The binder covers a stretch of β-strands and adjoining loops on a DUF3876 domain-containing protein from Hymenobacter. Leucine and isoleucine side chains form a hydrophobic patch on the strands, bordered by polar residues, many of them acidic. The binder is a nanobody of 121 residues.

Target sequence: MKSKLNQLLTAVAVLTMVLFTSCSSNSGTAQFLGEWQSVDSPERPHMTIQERGDNLTLLEGKKEYPLTYDKDNHKLTVNTGFGAMDIIYLDEKNHLLVSGEGEYTQVAK

Starting design: QVQLQESGGGLVQPGGSLRLSCAASGRTSNIYYMSWFRQAPGKEREFVAVADWRDGSTFYADSVQGRFTVSRDDAKNTVYLQMNSLKPEDTAVYYCAILLRPSPPRWRLYWGQGTQVTVSA

Co-folded model of the target and the binder:
Amino acid sequence: MKSKLNQLLTAVAVLTMVLFTSCSSNSGTAQFLGEWQSVDSPERPHMTIQERGDNLTLLEGKKEYPLTYDKDNHKLTVNTGFGAMDIIYLDEKNHLLVSGEGEYTQVAK
Amino acid sequence: QVQLQESGGGLVQPGGSLRLSCAASGRTSNIYYMSWFRQAPGKEREFVAVADWRDGSTFYADSVQGRFTVSRDDAKNTVYLQMNSLKPEDTAVYYCAILLRPSPPRWRLYWGQGTQVTVSA
């Protein structure tokens, strides 16, 4: 049971990496996709943002959180029920800014 | 394009108070928020407080809630951190950050150089 799930997760991760080059200039969300590591706290679990159907999800450790795209402000929000956290793409640095946590850099492919 | 100047740090006894300032200069139109972070020796940089420029709301880390107050002066593009009831564990370099939205969808984040706060018995 677990080995099939791990194989499926591995296949999804590889597929997501292959789709990196399809980042569209018109996409509101493509720049968020991938694996991200905290700049200030590199020992913290990596944050992965991925597409699941028509939605984005945040994977951190073993937890998944649905993400909402705020089109008007060009940011993501995390729906945890304990106050919204914003995820903002900083194109000049190719970093994410996570409100209350600081900057994250993309993990090398 | 934007410079941040923190000031107001120093040495203070436990229970004392300090007021930090962070003035932004340069191309500072469309401020989204200004915030404070801090980094203690041997520790990771951590969030302290934020002032949202759009609606004036504020938010604080649990460790400083009730003791620290963030405020702003829109005319001077300046954020303040009033720190009361200071404890030795508040000893850190305090950094200011400014988040700008110069033109959608672009965001720009700038950090200050930091100001030292030392709380010593």

Numbering runs sequentially along each chain, not by an antibody scheme, and every mutation is in the binder. At the start, the binder's CDR3 loop lies across target I88, L90 and L97 and reaches the loops carrying N73 and D91, while CDR1 and the framework add further contacts. All structures and outcomes here are computed predictions, with nothing measured in a lab.

## Trial 1: R108G

The predicted verdict on R108G is a severely impaired binder. In CDR3, R108 forms salt bridges with target D91 and E92 and rests against E92. With glycine there, the binder cannot be placed reliably. Losing the charge pairing is a likely cause, though glycine may also loosen the loop. The starting design stays.

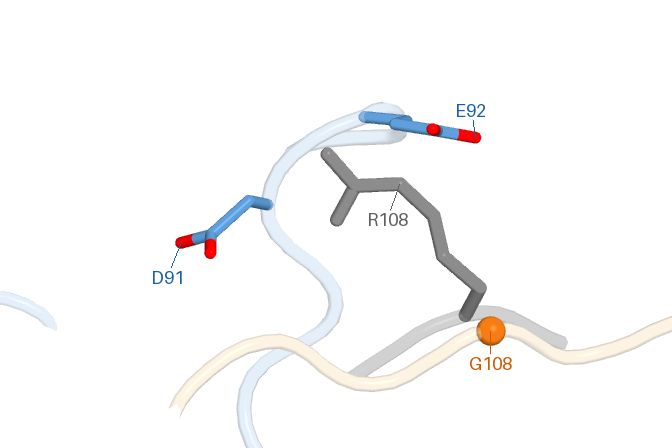
R108G beside target D91 and E92, with the old side chain in gray, the new residue in orange and target residues in blue. Throughout, dashed lines are the polar contacts of just the one model drawn; the text follows the consensus of the predictions, so the two can differ.

## Trial 2: D52N+P105R

Applied to the starting design, D52N+P105R is predicted to favor binding. In CDR3, P105 only leans on target H74, whereas arginine also hydrogen bonds to it. Nearby, binder W107 gains contact with target N73, and a like-charge approach between binder R54 and target K75 disappears. Position 52, in CDR2, has no stable contact either way but could act indirectly, so neither mutation earns sole credit. Both are carried forward.

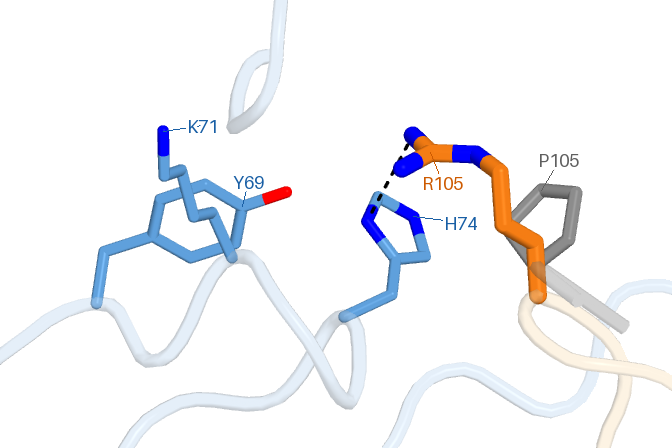
P105R with target Y69, K71 and H74.

## Trial 3: Y33Q+L109V

Modelled with the target, Y33Q+L109V seems no different from the best design so far. In CDR1, glutamine gives up Y33's contact with target S99. In CDR3, valine keeps L109's packing against target L90, L97 and E103 and adds a hydrogen bond from its backbone to K93. These and other small shifts may cancel out. Neither mutation is kept.

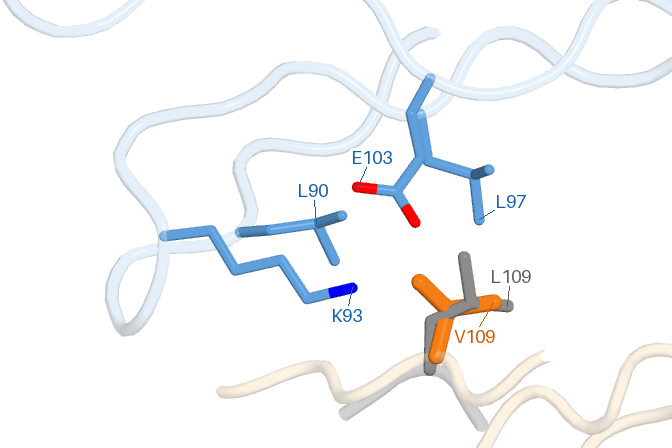
L109V among target L90, K93, L97 and E103.

## Trial 4: Y33F+L99I

After Y33F+L99I, the binder is expected to show a large loss in affinity. Phenylalanine lacks the tyrosine hydroxyl and loses touch with target S99, while isoleucine at CDR3 position 99 still meets target L97. These modest changes do not explain so large a drop, although a β-branched side chain may fit poorly at 99. The pair is dropped.

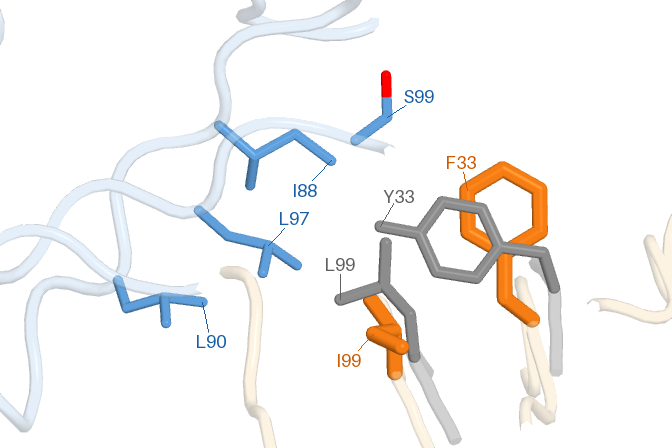
L99I and Y33F facing target I88, L90, L97 and S99.

## Trial 5: R54G+L99F

Modelling R54G+L99F suggests much poorer binding. Beforehand, R54 in CDR2 hydrogen bonds to target N73 and L99 sits against target L97; afterward, there is no dependable pose to inspect. The phenyl ring may crowd the patch, but the missing arginine could also matter. Neither is retained.

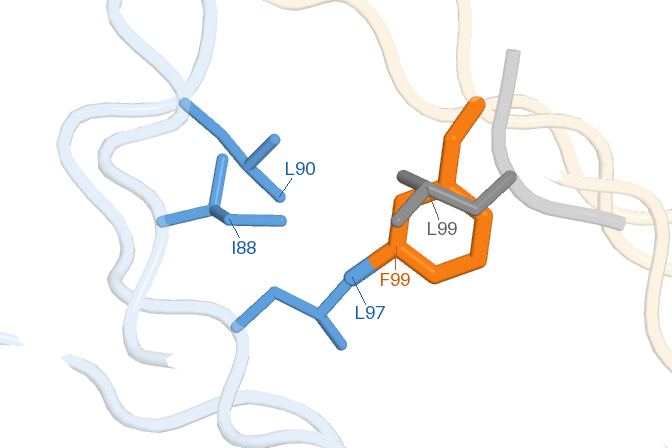
L99F near target I88, L90 and L97.

## Trial 6: R105N+R108H

The R105N+R108H variant probably binds worse, by the prediction. N105 only grazes target H74, losing the hydrogen bond. H108 touches and hydrogen bonds to target E92, but the salt bridges to D91 and E92 are gone, as expected of a shorter, mostly neutral side chain. Either loss could contribute, and both arginines stay.

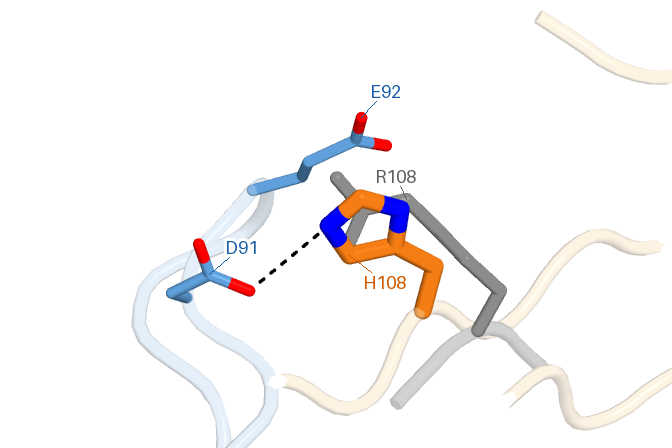
R108H beside target D91 and E92.

## Trial 7: R105K+L109I

For R105K+L109I, the computed verdict is an equivalent binder. Lysine lies against target H74 without the hydrogen bond. Isoleucine holds target L97 and E103 but lets go of L90, and binder F37 picks up target G100. Preserving charge at 105 and aliphatic character at 109 appears tolerable, but the pair is not adopted.

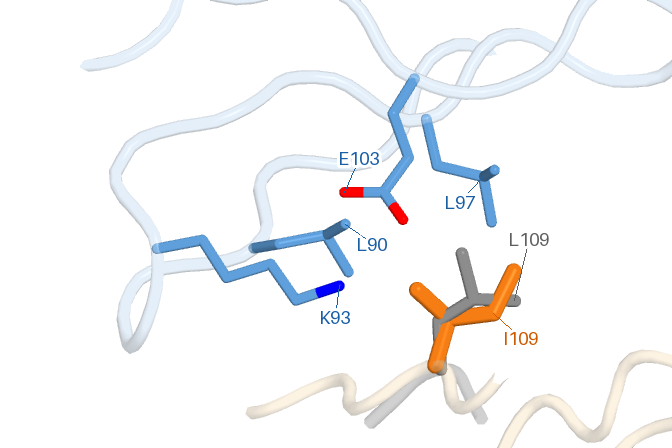
L109I among target L90, K93, L97 and E103.

## Trial 8: P102R+P104S

Added to the best design so far, P102R+P104S favors binding in the model. The contacts offer little explanation: position 102 has no persistent partner before or after, and S104 merely brushes target D72 and N73, as proline does, along with H74. Removing prolines may let CDR3 settle differently, or the added positive charge may suit the acidic surroundings. Both are carried forward.

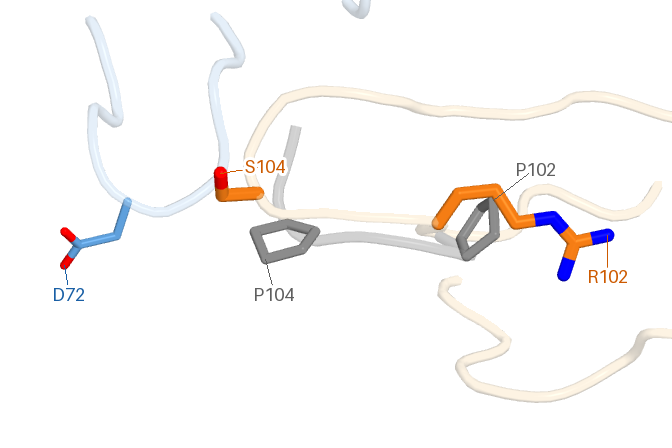
P104S and P102R near target D72.

## Trial 9: Y32Q+Y33M

In the modelled complex, Y32Q+Y33M appears to be a weaker binder. Y32 hydrogen bonds to target K75, and Y33 lies against target L97 and S99. Neither replacement holds a lasting contact, suggesting that flexible chains substitute poorly for at least one of these CDR1 rings. The tyrosines stay.

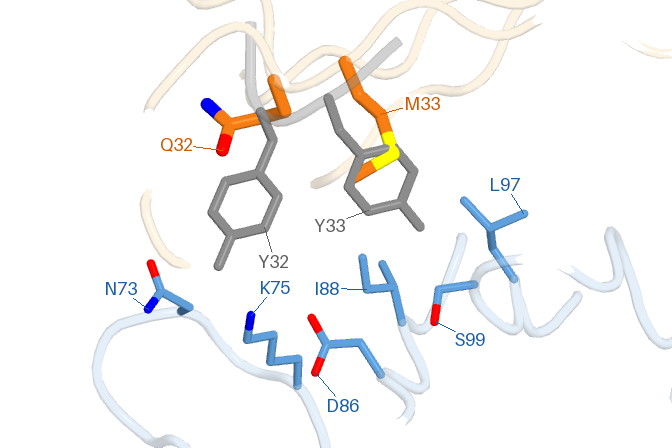
Y32Q and Y33M with target K75, D86, I88, L97 and S99.

## Trial 10: F59W

After F59W, predicted affinity is on a par with the best design so far. F59 in CDR2 has no regular target partner, and even the larger tryptophan only skims target G100. The position seems peripheral, and the mutation is left out.

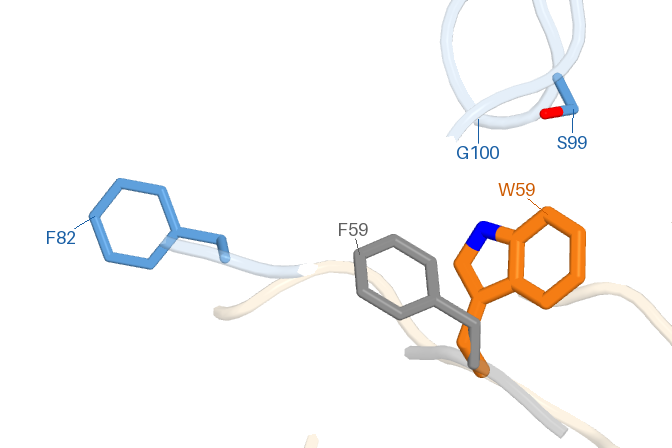
F59W near target F82, S99 and G100.

## Trial 11: R105H+L109T

The calculation for R105H+L109T points to far poorer binding. In the best design so far, R105 touches target H74 and hydrogen bonds to the backbone of target G28, while L109 covers target L90, L97 and E103. The variant has no trustworthy placement. Threonine resembles the tolerated valine in shape, so its hydroxyl may be unwelcome beside the leucines, but R105H could share the blame. Both are discarded.

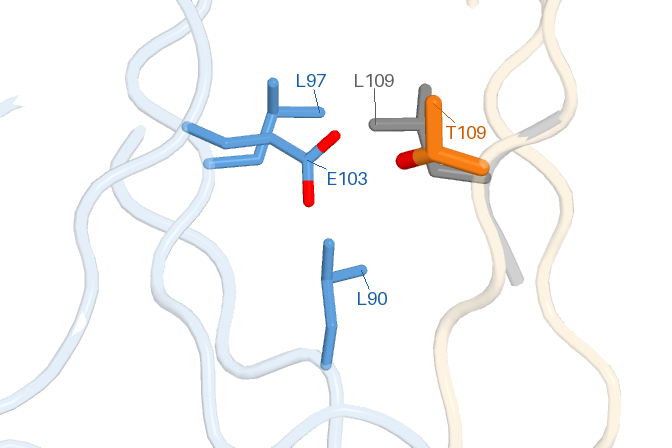
L109T, laid onto the earlier design's pose, with target L90, L97 and E103.

## Trial 12: L109M

The L109M variant is predicted to bind the target worse. Methionine reaches the same target residues as leucine, L90, L97 and E103, so the contacts alone do not explain it. A compact, branched side chain may fit more snugly than a long, flexible one. Leucine stays.

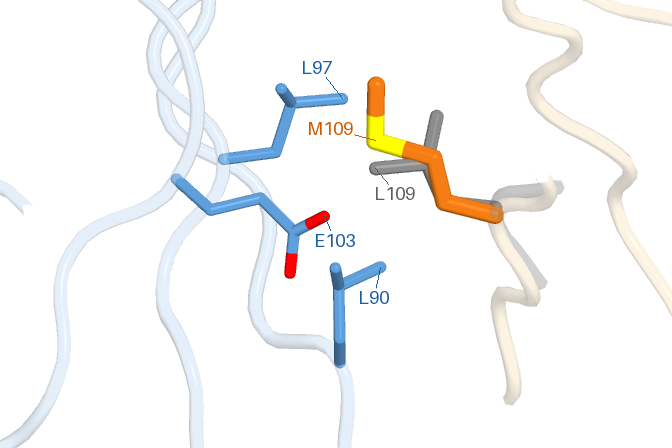
L109M against target L90, L97 and E103.

## Trial 13: R101D

The model's verdict on R101D is an impaired binder. R101 in CDR3 hydrogen bonds to the backbone of target D72, and both bonds to and rests on target N73. Aspartate keeps none of this, plausibly because it is too short, lacks donors and brings negative charge toward D72. It is not kept.

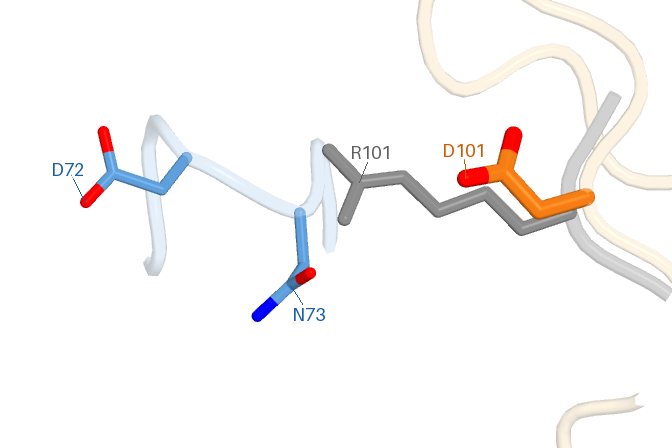
R101D beside target D72 and N73.

## Trial 14: R101T+L109N

Applied to the best design so far, R101T+L109N is computed to disfavor binding strongly. Threonine loses the hold on target D72 and N73. Asparagine still touches target L90 and L97 and hydrogen bonds to E103 and, through its backbone, K93, but the binder shifts position. The new bonds apparently cannot offset a lost arginine combined with an amide on a hydrophobic patch. The pair is rejected.

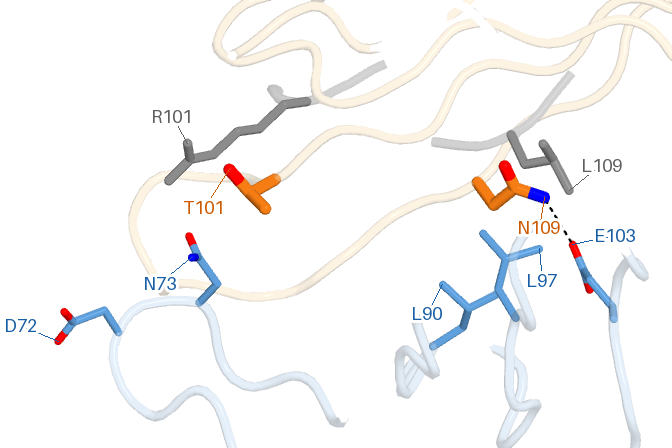
R101T and L109N with target D72, N73, L90, L97 and E103.

## Trial 15: R105Q+L109Y

As modelled, R105Q+L109Y looks like a much weaker binder. No reliable arrangement emerges, so the new contacts are unknown. Tyrosine may be too bulky for leucine's place against target L90, L97 and E103, and glutamine may not reproduce arginine's contacts with target H74 and G28. Neither goes forward.

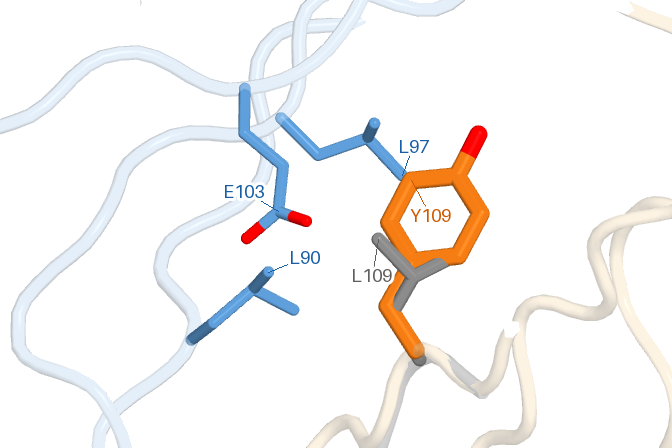
L109Y, superimposed on the earlier design's pose, with target L90, L97 and E103.

## Trial 16: W107Y

After W107Y, the binder is expected to gain affinity. At this CDR3 position, tyrosine preserves tryptophan's hydrogen bond to the backbone of target N73 and its packing against I88, though it no longer presses on N73. Binder Y32 now reaches target I88 too, so the smaller ring may let its neighbors close in. The mutation is carried forward.

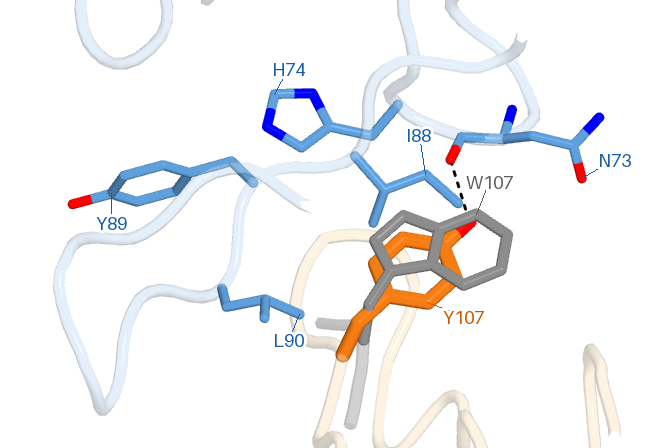
W107Y with target N73, H74, I88, Y89 and L90.

## Trial 17: L99W

The L99W variant probably binds far worse, according to the model. Leucine rests on target L97, whereas tryptophan leaves the binder without a convincing pose. Together with the paired trials of isoleucine and phenylalanine, this suggests a site sensitive to both size and shape. Leucine stays.

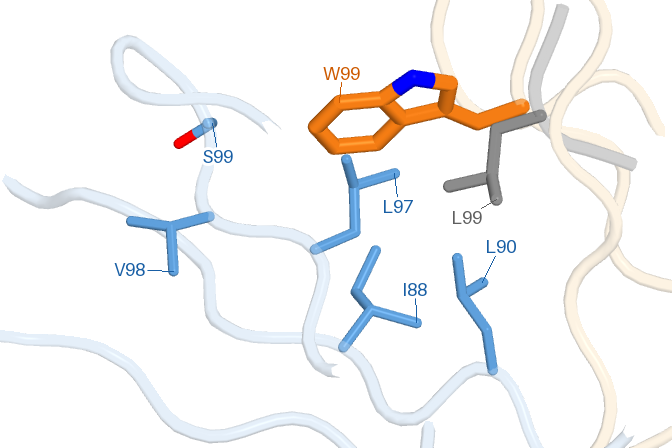
L99W facing target I88, L90, L97, V98 and S99.

## The resulting design

The best design overall comes from trial 16 and carries D52N+P102R+P104S+P105R+W107Y. It is predicted to bind far better than the start, with a confidently modelled interface.

Final sequence: QVQLQESGGGLVQPGGSLRLSCAASGRTSNIYYMSWFRQAPGKEREFVAVANWRDGSTFYADSVQGRFTVSRDDAKNTVYLQMNSLKPEDTAVYYCAILLRRSSRRYRLYWGQGTQVTVSA

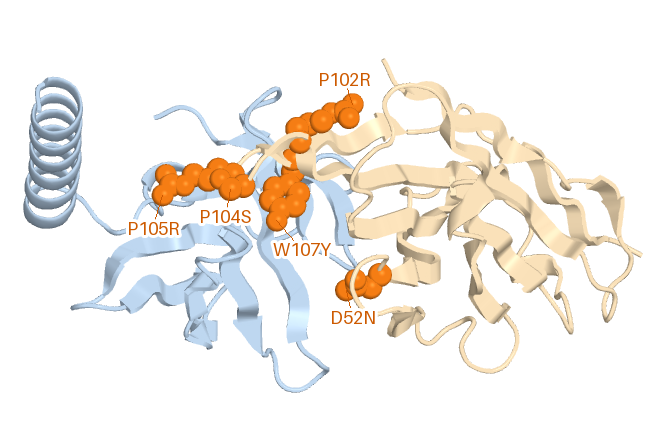
The final complex, with the target pale blue, the binder pale orange and side chains that differ from the start as orange spheres.

## What this target wants

Over the hydrophobic patch, the predictions favor compact aliphatic side chains: leucine at binder 99 and 109, with valine or isoleucine apparently tolerated at 109. They prefer tyrosine to tryptophan at 107, against target I88, and support keeping the tyrosines at 32 and 33, which finally hydrogen bond to target K75 and D86.

Around the patch, they favor arginine at binder 108 for target D91 and E92, at 101 for target D72 and N73, and, less certainly, arginine or lysine at 105 for target H74. Binder R106 also pairs with target D91 in the final model, and framework residues F37, E44, R45, F47 and W111 extend the interface, though none of these is tested.

The predictions argue against removing the charge at 108, reversing it at 101, or placing tryptophan at 99 or methionine at 109. Polar or aromatic residues at 109 also look unfavorable, though that evidence comes only from paired mutations.